Nanobody substitutions against a small secreted protein

The target is a small secreted protein from leotiomyceta: MKFFLLVAAVAVPALAMPEAEGVSLNPRDKVKLNQYRTLDDCEHDRNILFHAAPVSGKCYELDGQTGAFFYNTGGYLRSHSFDDHGCGGTSHKLQRYTGRCVERGSQNSVKMW

The starting binder is a nanobody, numbered sequentially along its chain: QVQLVESGGGLVQAGGSLRLACIASGRTSSIPATAWFRQAPGKEREFVAAIRWSSGSTYYGESVKGRFTISRDNAKNTVYLQMNRLKPEDTAVYFCAAAYIGYARNTEEEDYNFWGQGTQVTVSS

Predicted complex (target, then binder):
Amino acid sequence: MKFFLLVAAVAVPALAMPEAEGVSLNPRDKVKLNQYRTLDDCEHDRNILFHAAPVSGKCYELDGQTGAFFYNTGGYLRSHSFDDHGCGGTSHKLQRYTGRCVERGSQNSVKMW
Amino acid sequence: QVQLVESGGGLVQAGGSLRLACIASGRTSSIPATAWFRQAPGKEREFVAAIRWSSGSTYYGESVKGRFTISRDNAKNTVYLQMNRLKPEDTAVYFCAAAYIGYARNTEEEDYNFWGQGTQVTVSS
């Protein structure tokens, strides 16, 4: 009886979005960290240098060529940037957003969790 | 720690001009953006203009676009707001603000970490 209801959990799954083939984007649901040479490139989503779907708790380095990055917390992760590599040094809380471009400034790494 | 001090406010007739200055002191080397906000009596604080430290890029609120110009003097750690063709509805306390995160558009109050005490601008009809 209860296990029969557990089979209905199949209706839950992550299956909700995914069967829509080619659908890769819902700004609120997609965790992203994309790197660009300039803020202008970031704002227009062009000439991307690197992209990632950040893993919770993993530190991501900003490349030496990176002048700006786009981050999306999915609306539920915390995000900090850090002055030092390896998510060390002074940390800066980034506002929780479903997508925003940031000028690199003094930042060298980013973590979400 | 950054301190911001505004100056240049005062009384001016409609159609006139005024130049505000925002002088930053303290740890100013990490300020990617500086902005002006204003608050009229009984209203919420409103975004006026912002300037990015690195590029000098500027952004304006719709109500002031074309009339106000934000600029900066890096040597003096000073940001200016040139206000031309002033209207009575520009009457407000003007606040300088600075952010340590350089978002593409720093138009929200919560984007800013440091605030001045404000300077009064009164535009008479």

All structures and outcomes here come from computer modelling and are plausible predictions that no experiment has checked.

1. Q: What do Tyr100Asp and Tyr103Asn in the binder's CDR3 do? A: Predicted affinity is much lower, and no reliable complex emerges. Binder Tyr100 only grazes target His92, but Tyr103 lies against target Tyr71, Gln95, Arg100 and Val102 and hydrogen-bonds to the Gln95 backbone. Losing that broad ring is the likelier cause, though neither substitution is tested alone.

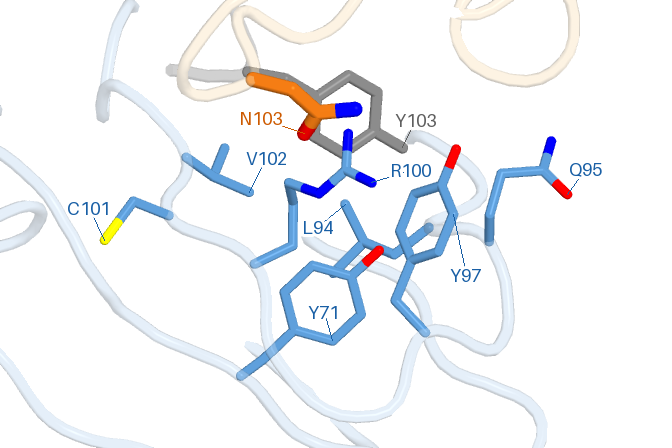
Tyr103Asn among target Tyr71, Gln95, Arg100 and Val102, with the old side chain gray, the new one orange and target residues blue. These views use one predicted model apiece and draw its polar contacts as dashes; some don't hold up in repeat predictions, and the text doesn't count them.

2. Q: How does Ala104Ile in CDR3 fare? A: It is a far poorer predicted binder, with no dependable pose. The alanine nestles against target Leu39, Glu43 and Cys101, sharing a backbone hydrogen bond with Cys101. Branched isoleucine probably needs more room than this spot offers.

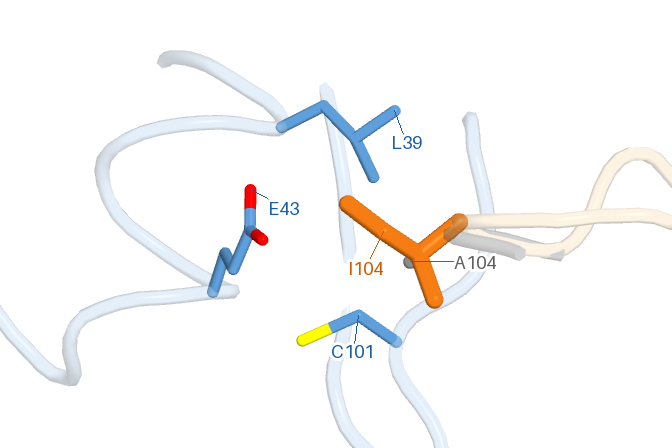
Ala104Ile beside target Leu39, Glu43 and Cys101.

3. Q: What follows from Asn106Asp in CDR3? A: Predicted affinity is far lower, and the model cannot place the binder with confidence. The asparagine only brushes target Arg100, which might seem a good partner for an acid. The contacts do not explain this result.

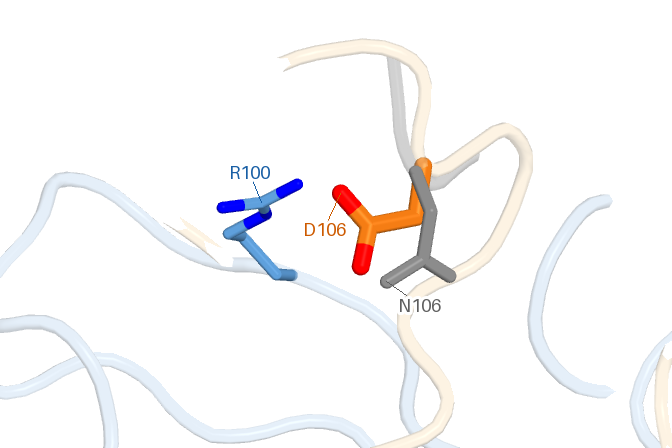
Asn106Asp near target Arg100.

4. Q: What about Asn113Asp, late in CDR3? A: Predicted affinity is higher, and this variant becomes the current lead. Neither residue touches the target consistently, but binder Ile101 now meets target Val102, and binder Tyr103 reaches target Tyr97. The effect may be indirect, through the loop's shape.

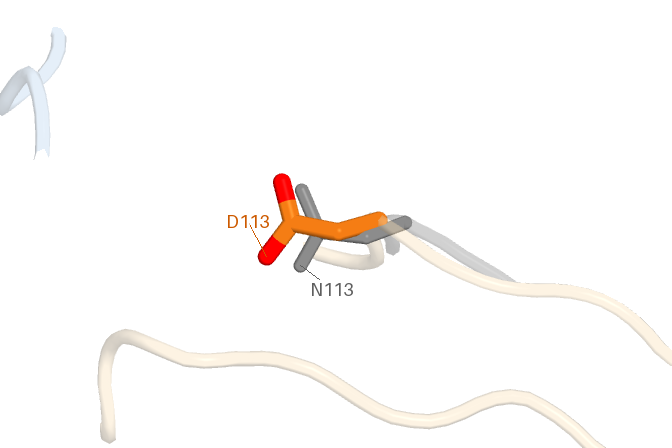
Asn113Asp, with no target residue close enough to draw.

5. Q: How do Ser57Thr in CDR2 and Tyr103Pro in CDR3 compare with the current lead? A: They give a much poorer predicted binder, without a trustworthy pose. Binder Ser57 has no lasting contact, so suspicion falls on the proline, which removes the tyrosine's extensive packing and constrains the backbone.

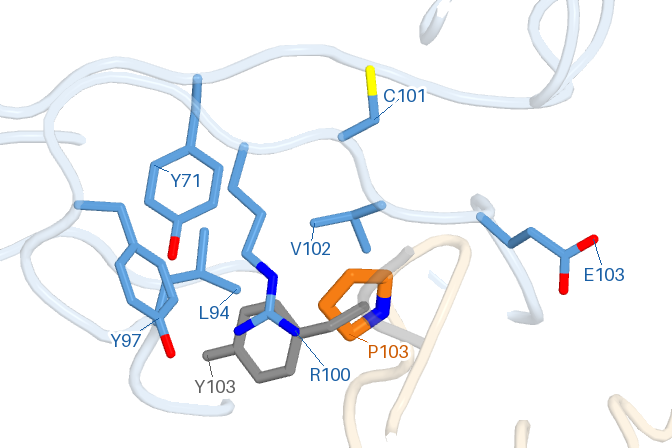
Tyr103Pro laid onto the earlier design's pose, near target Tyr71, Tyr97, Arg100 and Val102.

6. Q: What does Ile101Val do in CDR3? A: Predicted affinity is lower. Isoleucine rests on target His92, Leu94 and Val102, while the shorter valine no longer reaches His92. That lost packing may matter in this background.

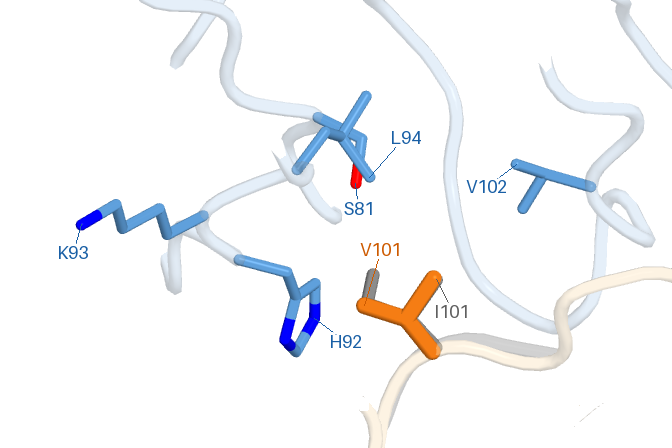
Ile101Val beside target His92, Leu94 and Val102.

7. Q: What happens with Ser30Arg in CDR1 and Arg52Lys in CDR2? A: The variant is a poorer predicted binder. Binder position 30 loses a faint touch on target Ser106. Lysine keeps the salt bridge to target Glu103 but lacks arginine's packing there. Binder Ile101 also loses its packing on target Val102, as does binder Tyr103 on target Gln95 and Tyr97. Either substitution could be responsible.

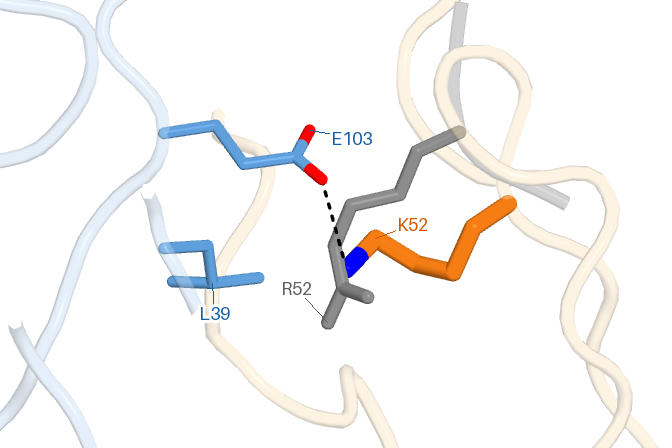
Arg52Lys with target Leu39 and Glu103.

8. Q: How does Gly102Asp in CDR3 turn out? A: Predicted affinity is much lower, and no convincing pose remains. The glycine's backbone hydrogen-bonds to that of target Glu103. Aspartate probably crowds this close approach and brings like charges together.

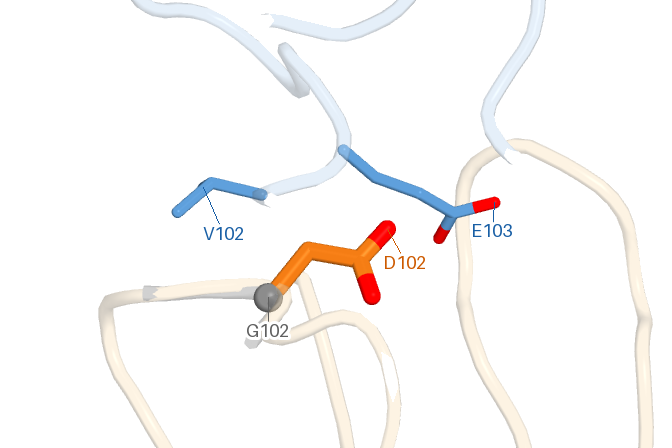
Gly102Asp laid onto the earlier design's pose, beside target Val102 and Glu103.

9. Q: What is the effect of Ser55Ile in CDR2? A: It makes a poorer predicted binder. In the current lead, this serine hydrogen-bonds to target Glu103, whereas isoleucine merely skims target Leu39 and Glu103. Binder Ala104 also loses its packing on target Leu39 and Cys101 and its backbone bond to target Arg100. A small polar group seems better suited beside the carboxylate.

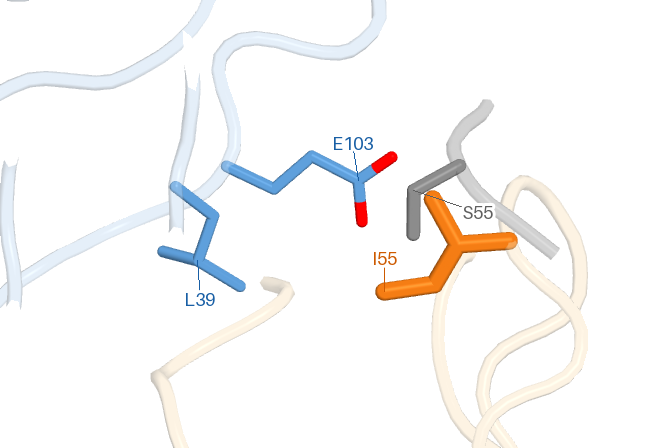
Ser55Ile near target Leu39 and Glu103.

10. Q: What do Trp53Arg in CDR2 and Glu110Gly in CDR3 do together? A: Predicted affinity is higher, and both join the current lead. Binder position 53 has no stable contact before or after, and Gly110 keeps the backbone hydrogen bond to target Gln95, which needs no side chain. The contacts reveal neither the reason nor which substitution matters.

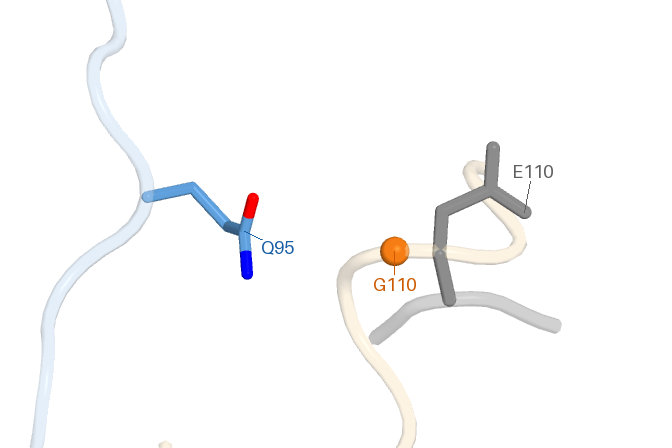
Glu110Gly beside target Gln95.

11. Q: What happens when Tyr100Val accompanies Ile101Val in CDR3? A: This is a better predicted binder, and both substitutions are carried forward. Binder position 100 still only grazes target His92, while Val101 again keeps target Leu94 and Val102 but loses His92. The contrast with variant 6 suggests that context matters, whether from Val100 or the substitutions of variant 10. The contacts leave the gain unexplained.

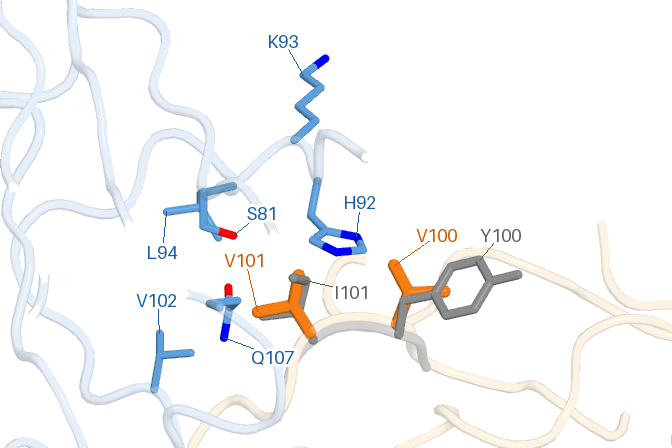
Tyr100Val and Ile101Val near target His92, Leu94 and Val102.

12. Q: How do Ser54Tyr in CDR2 and Ala104Arg in CDR3 fare? A: Predicted affinity is far lower, with no credible pose. Binder Ser54 hydrogen-bonds to target Glu103, and binder Ala104 sits close against target Leu39, Glu43 and Cys101. Both replacements are bulky. Crowding at 104 would fit variant 2, but the tyrosine may contribute.

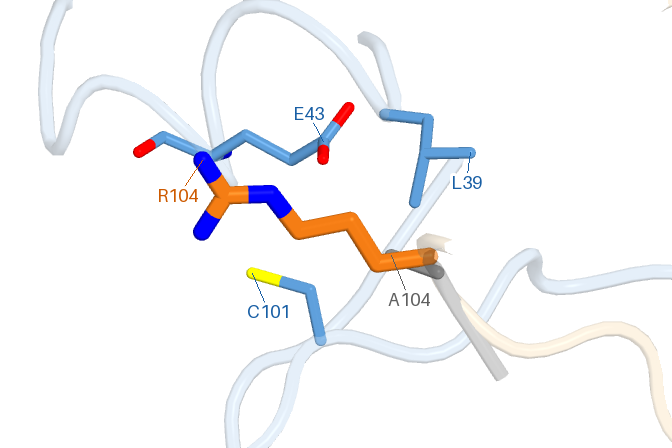
Ala104Arg laid onto the earlier design's pose, among target Leu39, Glu43 and Cys101.

13. Q: What comes of Gly102Ser with Gly110Asp in CDR3? A: The result is a much poorer predicted binder. Serine keeps the backbone bond to target Glu103 and adds packing and a hydrogen bond there. Asp110 makes a backbone bond to target Gln95, which Gly110 by now only brushes. However, binder Val101 loses target Val102, binder Tyr103 loses target Tyr97, and binder Ala104 loses its bond to target Arg100. The local gains may come at the price of shifting the loop.

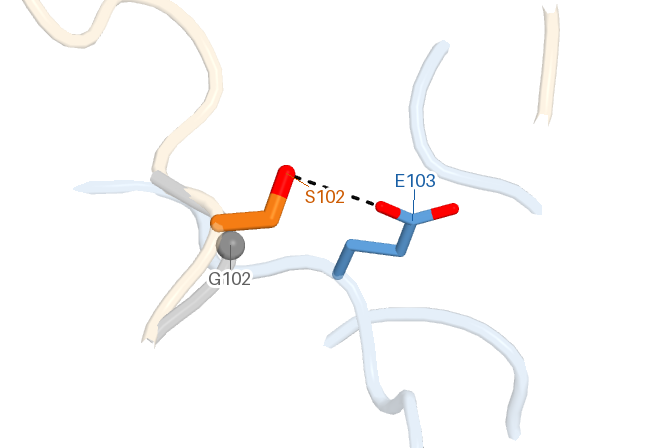
Gly102Ser beside target Glu103.

14. Q: What do Arg52Gln in CDR2 and Glu108Gly in CDR3 do? A: Predicted affinity is lower. Neutral glutamine rests against target Glu103 without arginine's salt bridge, and hydrogen bonding to Glu103 passes from binder Ser54 to Ser55. Binder position 108 loses light contact with target Tyr97 and Arg100. The missing charge pair is a plausible cause, though it is not isolated.

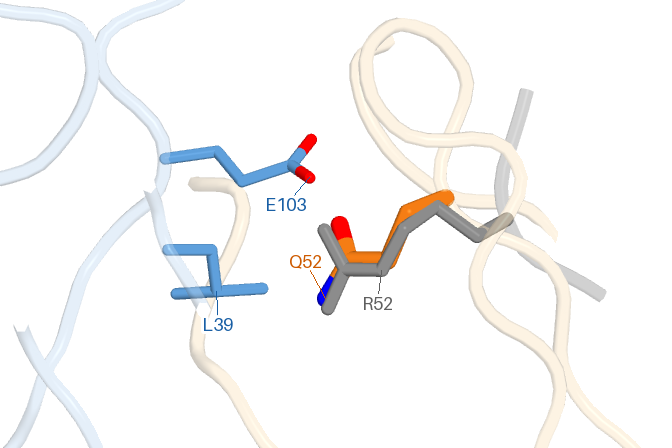
Arg52Gln with target Leu39 and Glu103.

15. Q: What about Val100Ser and Asp111Trp in CDR3? A: They yield a far poorer predicted binder. Binder position 100 still skims target His92. Asp111 forms a salt bridge with target Arg100 and a hydrogen bond with target Tyr97. Tryptophan trades these for packing on target Gln95, Tyr97 and Arg100, while binder Tyr103 loses Tyr97. Bulk seems a poor substitute for those polar links, although Ser100 may share the blame.

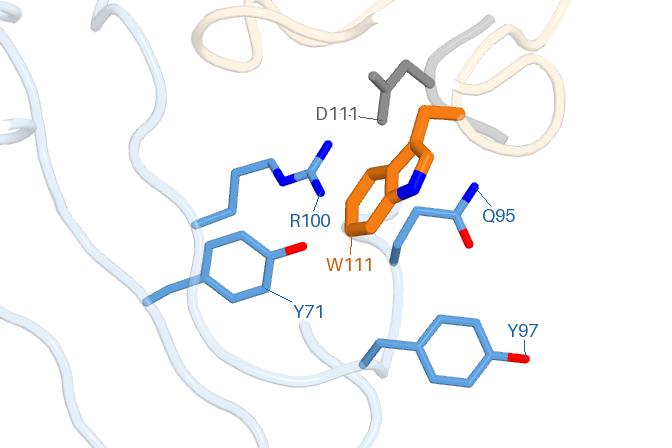
Asp111Trp among target Tyr71, Gln95, Tyr97 and Arg100.

16. Q: How do Ala104Glu and Gly110Ile in CDR3 turn out? A: Predicted affinity is much lower, and the pose becomes uncertain. Glutamate would put extra bulk and a like charge beside target Glu43, where alanine fits closely. Isoleucine replaces a glycine that lightly touches target Gln95 and Tyr97. The outcome matches the other enlargements at 104, but both substitutions may count.

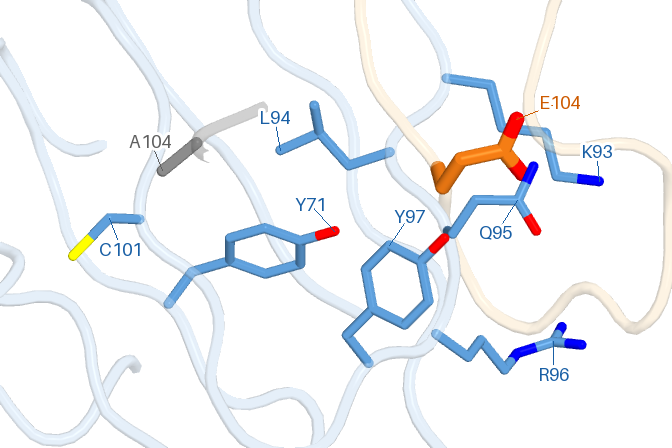
Ala104Glu laid onto the earlier design's pose, with target Tyr71, Gln95, Tyr97 and Cys101.

17. Q: What is the result of Arg105Tyr with Gly110Glu in CDR3? A: This is a poorer predicted binder. Tyrosine keeps the backbone bond to target Arg100 but exchanges arginine's salt bridge to target Glu43 for a hydrogen bond and packing. Glu110 gains packing and a backbone bond at target Gln95. The lost salt bridge may outweigh these, or reversing Glu110Gly may itself be costly.

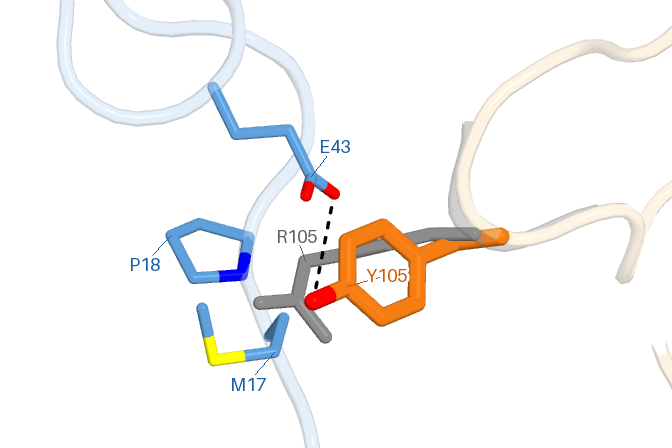
Arg105Tyr, with the old binder laid onto the new pose, near target Met17, Pro18 and Glu43.

The best design overall is variant 11, which carries Trp53Arg, Tyr100Val, Ile101Val, Glu110Gly and Asn113Asp. Its predicted affinity is far higher than the starting binder's, and its interface is modelled with confidence.

Its sequence is: QVQLVESGGGLVQAGGSLRLACIASGRTSSIPATAWFRQAPGKEREFVAAIRRSSGSTYYGESVKGRFTISRDNAKNTVYLQMNRLKPEDTAVYFCAAAVVGYARNTEEGDYDFWGQGTQVTVSS

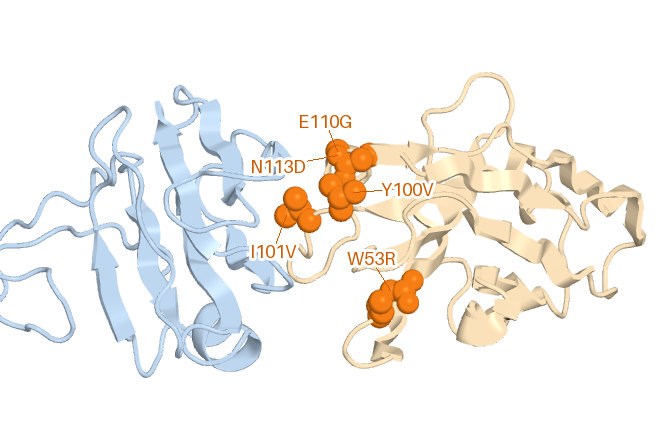
The final complex, with the target pale blue, the binder pale orange and side chains that differ from the start as orange spheres.

The predictions favor a binder whose CDR3 lies close along the target strand from Arg100 to Glu103. Binder Gly102 and Ala104 make backbone bonds there and appear to need their small size. Between them, binder Tyr103 supplies a broad aromatic ring for target Tyr71, Tyr97, Arg100 and Val102. Binder position 101 suits a branched hydrophobic residue against target Leu94 and Val102, with the choice of valine or isoleucine depending on context.

Around this core, the predictions favor complementary charges: binder Arg52 with target Glu103, binder Arg105 with target Glu43, and binder Asp111 with target Arg100. Small hydroxyl groups at binder 54 and 55 suit target Glu103. The modelled gains come from variants that leave these residues intact, mostly changing positions with little side-chain contact. The predictions argue against enlarging binder 102 or 104, removing the ring at 103, placing aspartate at 106, or trading salt bridges for packing.